Q: The target is a bacterial pyruvate/ketoisovalerate oxidoreductase catalytic domain-containing protein.

Target sequence: MKNYYDIYIVGVGGQGILTIADIITLTAAKKGIDVNYYPTKGMAQRGGFVKAQLRIGRSADTFGPSIPKGGADLIVSMELSETLKAIRYAKKGADFVVLGTHWEPTAVMLGKAPYPEEEIVIDEIKKAGGMVSFLSPANVPEYARENLYTLGAIFAHSKLSGIFTQEEIEQVIEERWPSVAEGNLKGFRAGLEAVVIN

Starting minibinder: MKEMTDEELIKYLQDRGVDIDEFLKLNGQEFVEHFDAFMKKNGLPQLSKPPPIHVSASVKSAKEKLAPFRIDDELMVQMFDLWKKYRR

The two are predicted to dock like this:
């Protein structure tokens, strides 16, 4: 019997959201685990959002690529305001790993409405029954890419560590980008030890 | 997509018609528009509405299915990092 794990990832272009999904998907593939993967990227006039839906352990013959509302075990967000749109997809008790970046074009797309405060986003997650691990962008080391740092925090603060070992993920990072593996591994490892706000 | 130093990326962009001084003055919305136009102009993959991917238990199959998304994502990350680092 397979353990299913559905991950809903949101952010904006340039943050490397799909890199997180790529690493997880390749790690699953190396272990012989099926993944349904559905990336989506918005056009510039729609704020340039990026989503990735990963359904780990679900056969393509039986399961579609989209996570139903209330179906995600993990919500990952790399843009503060995009987090609010993702809440509807979370199971009660879902883990949330949120990197609280403030992306300027999203504020423009909101018009005159104020950009949501971190405290409000965290509170909305908790009201929805989510278990939040909030990452401050200011704590990302200068040597670290935000996506690898976030992936480290995902491993430390979700059930992903029950599916993959740290070594299995690190091996994929090394193989995928061999010329920059040392820096990427440092970033991932910094994320493993990230200070989070609950 | 290969990782480039800042100098290599600037040269790569200049070779493909990007005015770096104007690029670094873009706001975030303009950056996203510029990236989309750059990819289209240069015949590079665009991810605006990709089909769903069903990844089997094969590393080779997963790599083949993910390749078009890697080009777009990796280049956008590099251009975004350059822009964020040096923007006005």
């Amino acid at each position: 019997m397979k353990n299913y794990y559905d991950i809903y990832i949101v952010g904006v272009g340039g943050q490397g959201i799909l890199t997180i999904a790529d690493i997880i998907t390749l790690t699953a593939a190396k272990k012989g685990i099926d993944v349904n993967y559905y990336p989506t990227k918005g056009m510039a006039q729609r704020g340039g959002f990026v989503k990735a839906q990963l359904r780990i352990g679900r056969s393509a013959d039986t399961f579609g690529p989209s996570i139903p509302k209330g179906g995600a075990d993990l919500i990952v967000s790399m843009e503060l305001s995009e987090t609010l749109k993702a809440i509807r997809y979370a199971k009660k008790g879902a883990d949330f790993v949120v990197l609280g970046t403030h992306w300027e074009p999203t504020a423009v797309m909101l018009g005159k409405a104020p950009y949501p405060e971190e405290e409000i986003v965290i509170d909305e997650i908790k009201k929805a029954g989510g278990m939040v691990s909030f990452l401050s962008p200011a704590n990302v080391p200068e040597y670290a890419r935000e996506n690898l740092y976030t992936l480290g925090a995902i491993f430390a603060h979700s059930k992903l560590s029950g599916i993959f070992t740290q070594e299995e993920i690190e091996q994929v990072i090394e193989e995928r980008w061999p010329s920059v593996a040392e820096g990427n591994l440092k970033g991932f490892r910094a994320g493993l030890e990230a200070v989070v706000i609950n | 997509m290969k990782e480039m130093t800042d100098e290599e990326l600037i040269k790569y962009l200049q070779d493909r018609g990007v005015d770096i001084d104007e690029f670094l003055k873009l706001n975030g919305q303009e950056f996203v528009e510029h990236f989309d136009a750059f990819m289209k102009k240069n015949g590079l993959p665009q991810l605006s509405k990709p089909p769903p991917i069903h990844v089997s238990a094969s590393v080779k199959s997963a790599k083949e299915k993910l390749a078009p998304f890697r080009i777009d994502d990796e280049l956008m990350v590099q251009m975004f990092d350059l822009w964020k680092k040096y923007r006005r």

A: All structures and binding outcomes discussed here are computed predictions, not measurements.

Q: What does R70Y+D73Y do to the binder?

A: It scores below the start, which remains the working design. Binder D73 hydrogen-bonds to target T19 and rests against G16 and L18, while binder R70 lies against target R176. Tyrosines may fit poorly here, but the model cannot place this variant reliably.

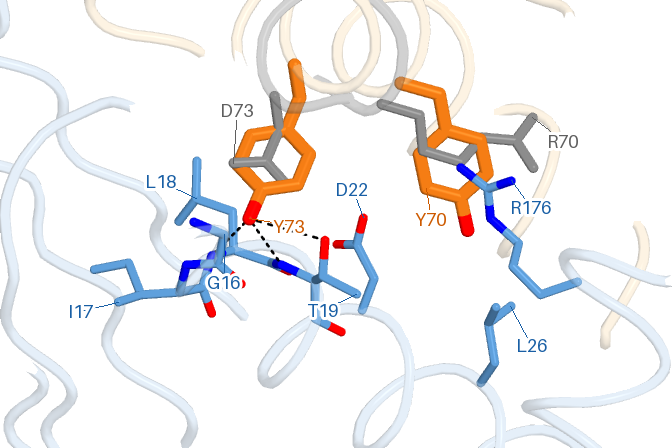
R70Y+D73Y near target T19 and R176, with old side chains gray, new ones orange and target residues blue. Here and below, any dashes link polar atoms that lie close in one sampled model; the text goes by what most predictions agree on, which may be fewer bonds.

Q: What about V32H, in the binder's third helix?

A: This is predicted to be beneficial and becomes the working design. Valine touches only target A44. Histidine keeps that contact, reaches target G13, G48 and W103, and hydrogen-bonds to the backbone of G13 and G47. Glycines leave backbone accessible, which probably suits a polar ring.

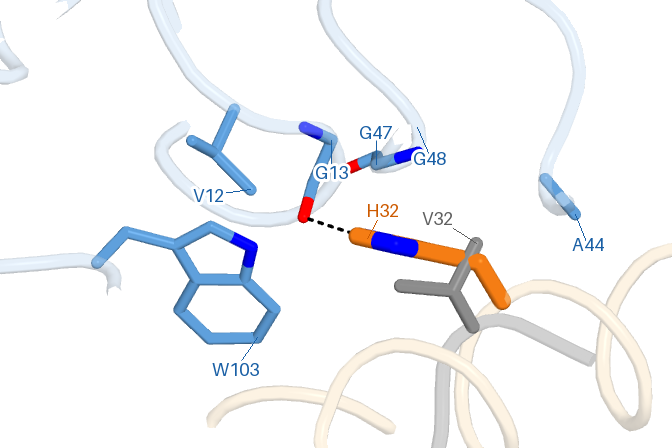
V32H beside target G13, A44, G47 and W103.

Q: And Q29R+F35L, in the same helix?

A: The pair scores below the working design and is dropped. Binder Q29 hydrogen-bonds to target T106, whereas arginine only grazes A44 and Q45. Leucine loses the phenylalanine's faint contact with target K41. The missing hydrogen bond may matter, though neither mutation is tested alone.

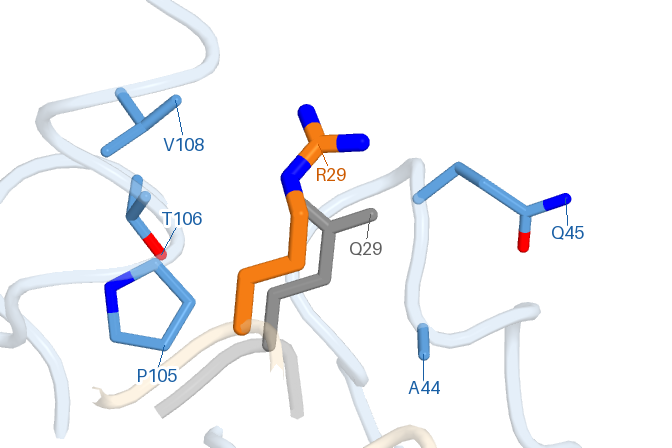
Q29R near target A44, Q45 and T106.

Q: How does A57V+E74K fare?

A: It scores far below the working design, with no dependable binding arrangement. Binder A57, in a loop, touches target G32, and binder E74, in the fourth helix, forms a salt bridge with target R176. Lysine would plausibly turn that attraction into repulsion.

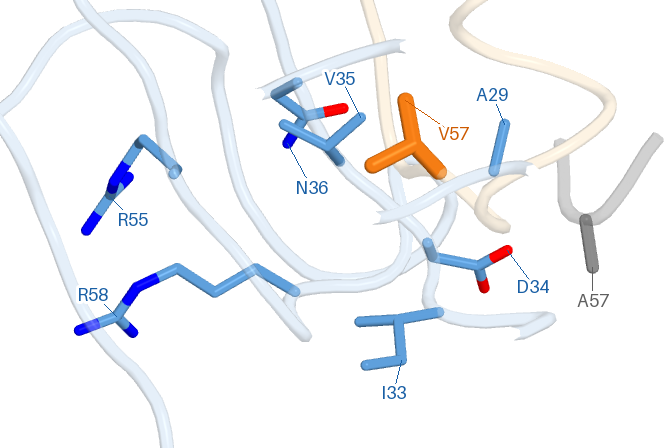
A57V overlaid on the earlier pose, near target A29, I33 and D34.

Q: What happens with P52T?

A: The prediction is neutral, so proline stays. In this binder loop, proline touches target Y38 and P65, while threonine keeps only P65. A new contact between binder P50 and target T40 may offset the loss.

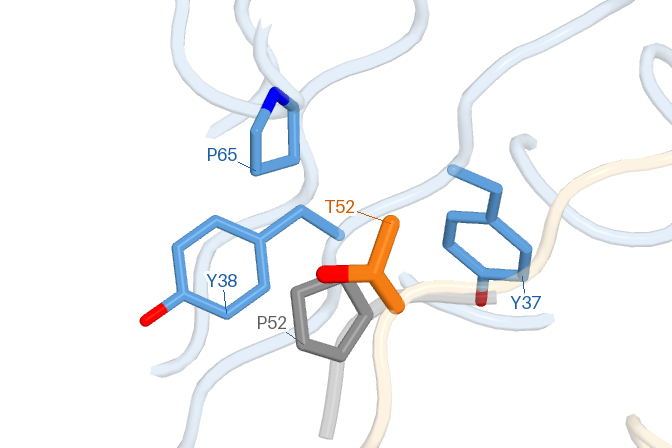
P52T beside target Y38 and P65.

Q: And S48W, also in a loop?

A: It scores about level with the working design and is not kept. Serine's backbone hydrogen bond with target K41 gives way to tryptophan packing against target G42 and M43, apparently an even trade.

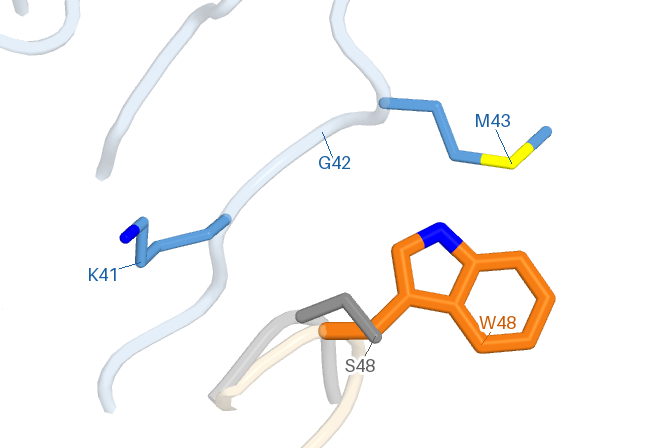
S48W near target K41, G42 and M43.

Q: What does L66I do in the fourth helix?

A: It is predicted to be strongly deleterious. Leucine nestles against target L26 and Y37, while the variant's placement is uncertain. Isoleucine is similarly hydrophobic but branches closer to the backbone, so shape is the likely problem.

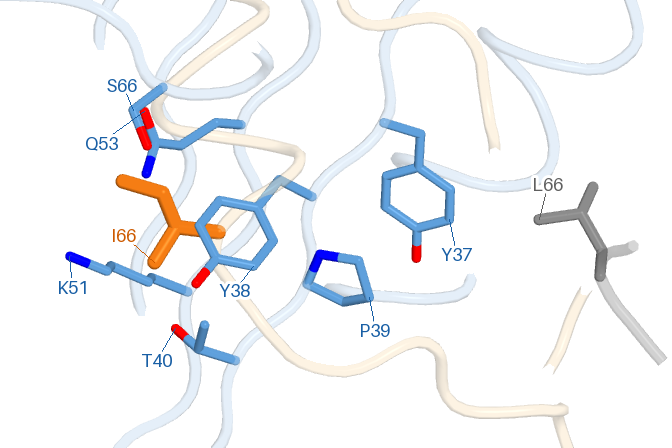
L66I overlaid on the earlier pose, with target Y37, Y38 and P39.

Q: How about A57V+F80Y?

A: This design scores below the working one. Valine loses alanine's contact with target G32. In the fourth helix, tyrosine keeps phenylalanine's contacts with target G14 and W103 and adds Q15. Either the lost loop contact or the added hydroxyl could be responsible.

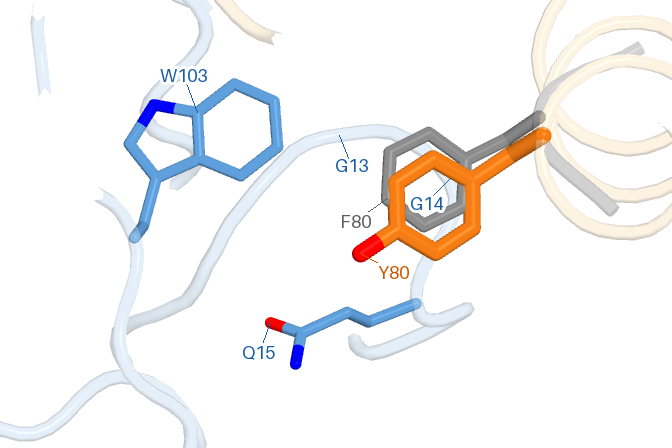
F80Y beside target G14, Q15 and W103.

Q: What comes of H32L+V55M?

A: Together they are predicted to be deleterious. Leucine still sits against target A44 and G48, but cannot make histidine's side-chain hydrogen bonds. Methionine, in the binder's strand, preserves valine's contacts with target T25 and V35, which makes position 32 the likelier cause.

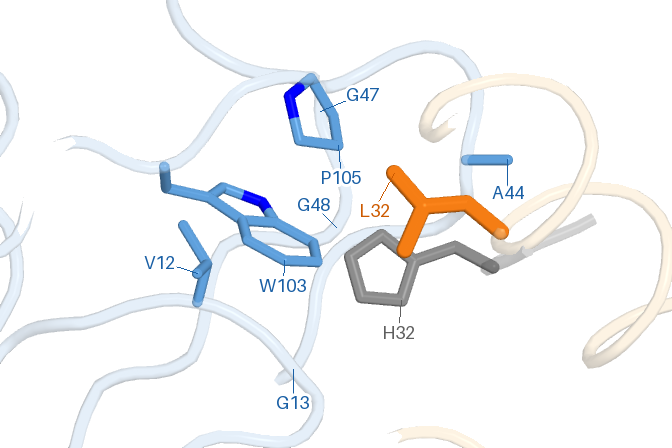
H32L among target G13, A44, G47, G48 and P105.

Q: And E3Q+F35P?

A: That scores far below the working design, and the new contacts cannot be trusted. Glutamine removes the charge that pairs binder E3, near the N-terminus, with target R145. Binder F35 only brushes target K41, but proline could distort the third helix.

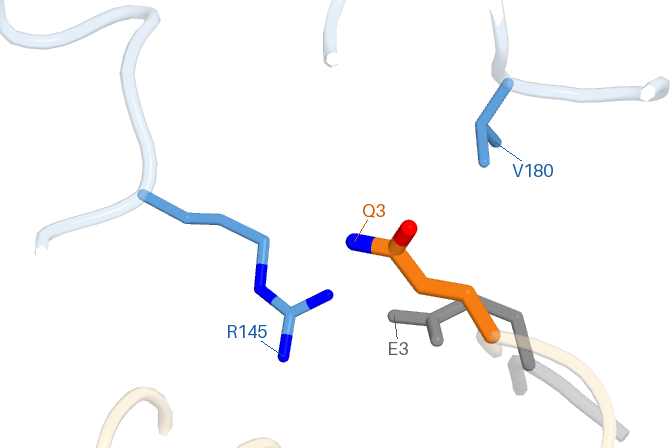
E3Q near target R145 and V180.

Q: What is the effect of K63I?

A: The prediction is strongly deleterious, with no well-defined complex. This lysine in the binder's fourth helix hardly reaches target L26, so its contacts do not explain the drop.

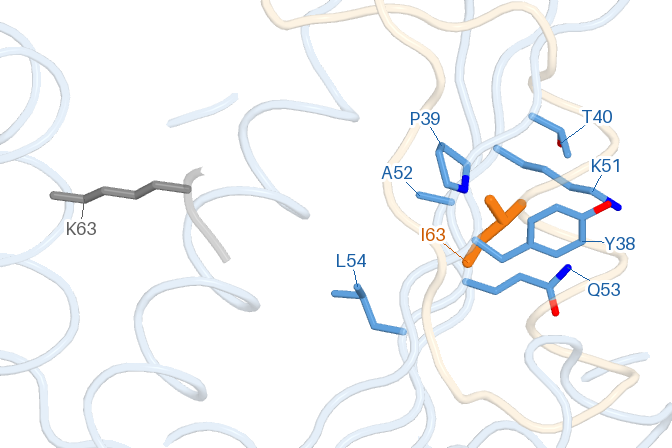
K63I overlaid on the earlier pose, with target Y38, P39 and T40.

Q: How does I53F compare?

A: It is predicted to be neutral, and isoleucine stays. Both residues touch target Y37 and hydrogen-bond to it backbone to backbone, and phenylalanine also reaches P39. This strand position may depend more on its backbone than on hydrophobic size.

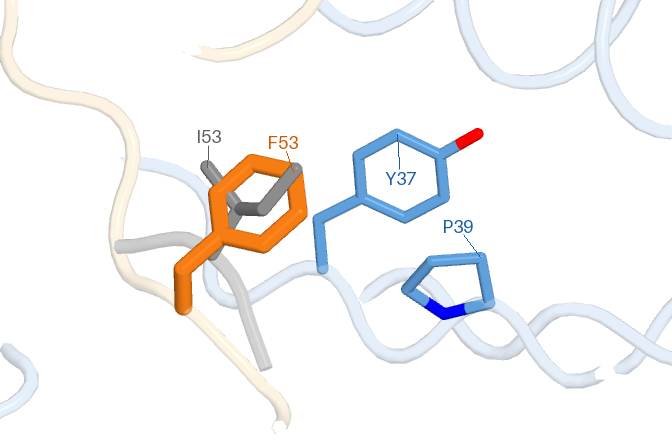
I53F beside target Y37 and P39.

Q: What about E33Y+R70E?

A: The combination scores far below the working design and cannot be positioned with confidence. Binder E33 touches target A44. Binder R70, although close to the positive target R176, forms a salt bridge with target D22, which glutamate would probably repel.

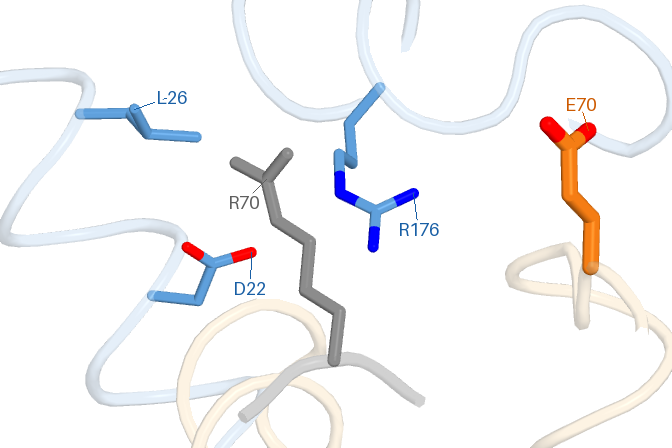
R70E overlaid on the earlier pose, near target D22, L26 and R176.

Q: And H32V+D73V?

A: A strongly deleterious effect is predicted, with the binding geometry unresolved. Valine side chains cannot reproduce the hydrogen bonds from binder H32 to target G13 and G47, or from binder D73 to target T19. Both losses may contribute.

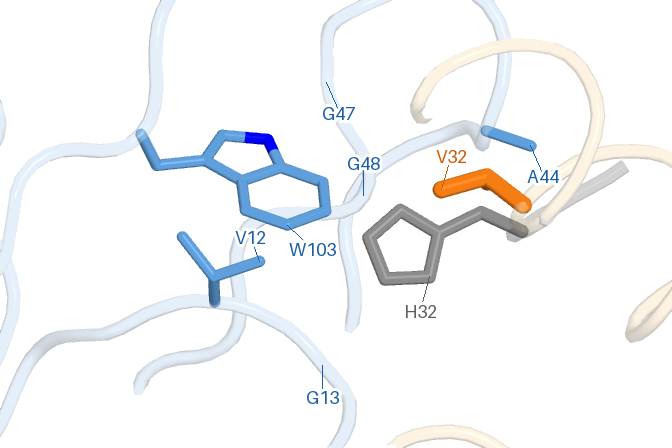
H32V overlaid on the earlier pose, near target G13, G47 and W103.

Q: Where does E3H+D81P land?

A: It scores far below the working design, without a reliable model of the complex. Binder E3 and D81 both form salt bridges with target R145, and neither replacement is acidic. Proline may also disrupt the fourth helix.

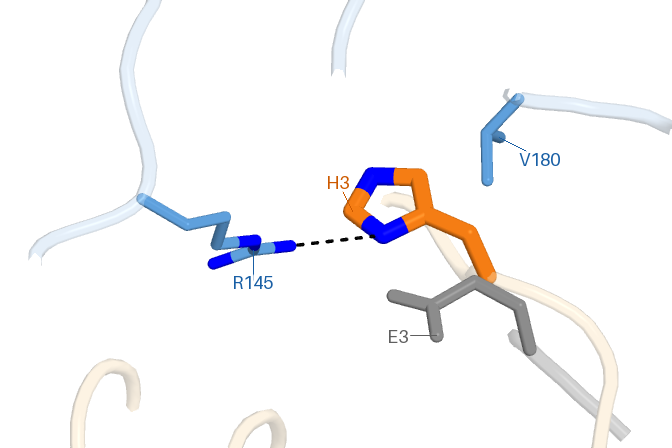
E3H near target R145 and V180.

Q: What does D72Y+E74D do in that helix?

A: It scores far above the working design and takes its place. Binder position 72 trades a salt bridge with target K41 for light contact with L18 and K41, while the shorter acid at 74 still pairs with target R176. Elsewhere, binder L47 gains packing against target L18 and P39, and binder K63 against target L26. The surfaces may settle together better, but neither mutation can be credited alone.

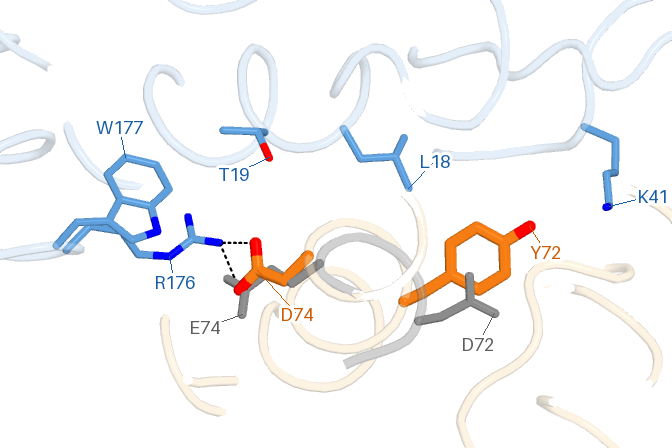
D72Y+E74D near target L18, K41 and R176.

Q: And P50I+F69A?

A: These are predicted to be beneficial, and both join the working design. The binder's loop proline and helical phenylalanine both lean on target P39. Isoleucine only skims target Y38 and P39, alanine grazes Y37, and binder L47 loses its contact with target L18. These lighter contacts do not explain the gain.

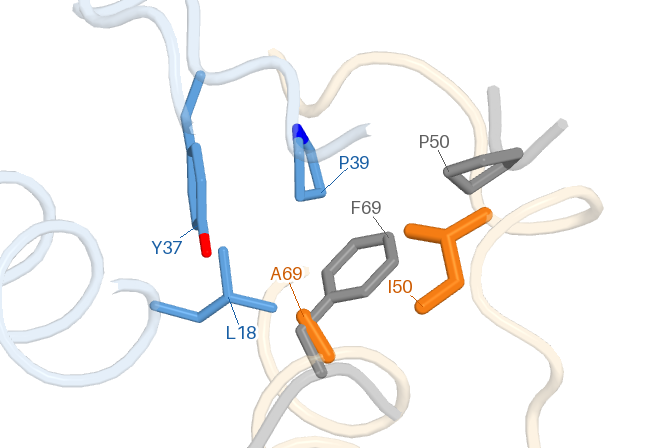
P50I+F69A near target L18, Y37 and P39.

Q: Which design is best overall?

A: The one carrying V32H+P50I+F69A+D72Y+E74D. It scores far above the start, and its interface is predicted with confidence.

Its sequence is: MKEMTDEELIKYLQDRGVDIDEFLKLNGQEFHEHFDAFMKKNGLPQLSKIPPIHVSASVKSAKEKLAPARIYDDLMVQMFDLWKKYRR

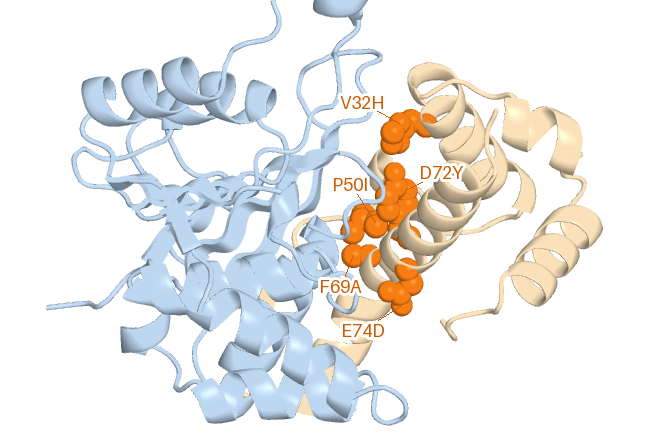
The final complex, with the target pale blue, the binder pale orange and side chains that differ from the start as orange spheres.

Q: What does this target want from a binder?

A: The predictions favor histidine at binder position 32, hydrogen-bonding to the target's backbone at G13, and glutamine at 29, facing target T106. Along the fourth helix they favor matched polar partners: binder R70 with target D22, D73 with target T19, and acids at 74 and 81 with target R176 and R145.

The modelled interface also rests on binder I53 and V55 pairing with the target strand at Y37 and V35, leucine at 66 against target T25 and Y37, and phenylalanine at 80 against target G14 and W103. In the binder, Y72 with D74, and I50 with A69, are favored as pairs.

The clearest thing to avoid is isoleucine at binder position 63 or 66. Charge reversals at 70 or 74, prolines within helices and hydrophobic replacements at 32 or 73 also look unfavorable, though most of that evidence comes from paired mutations. Larger aromatic side chains at 48 or 53 bring no predicted gain.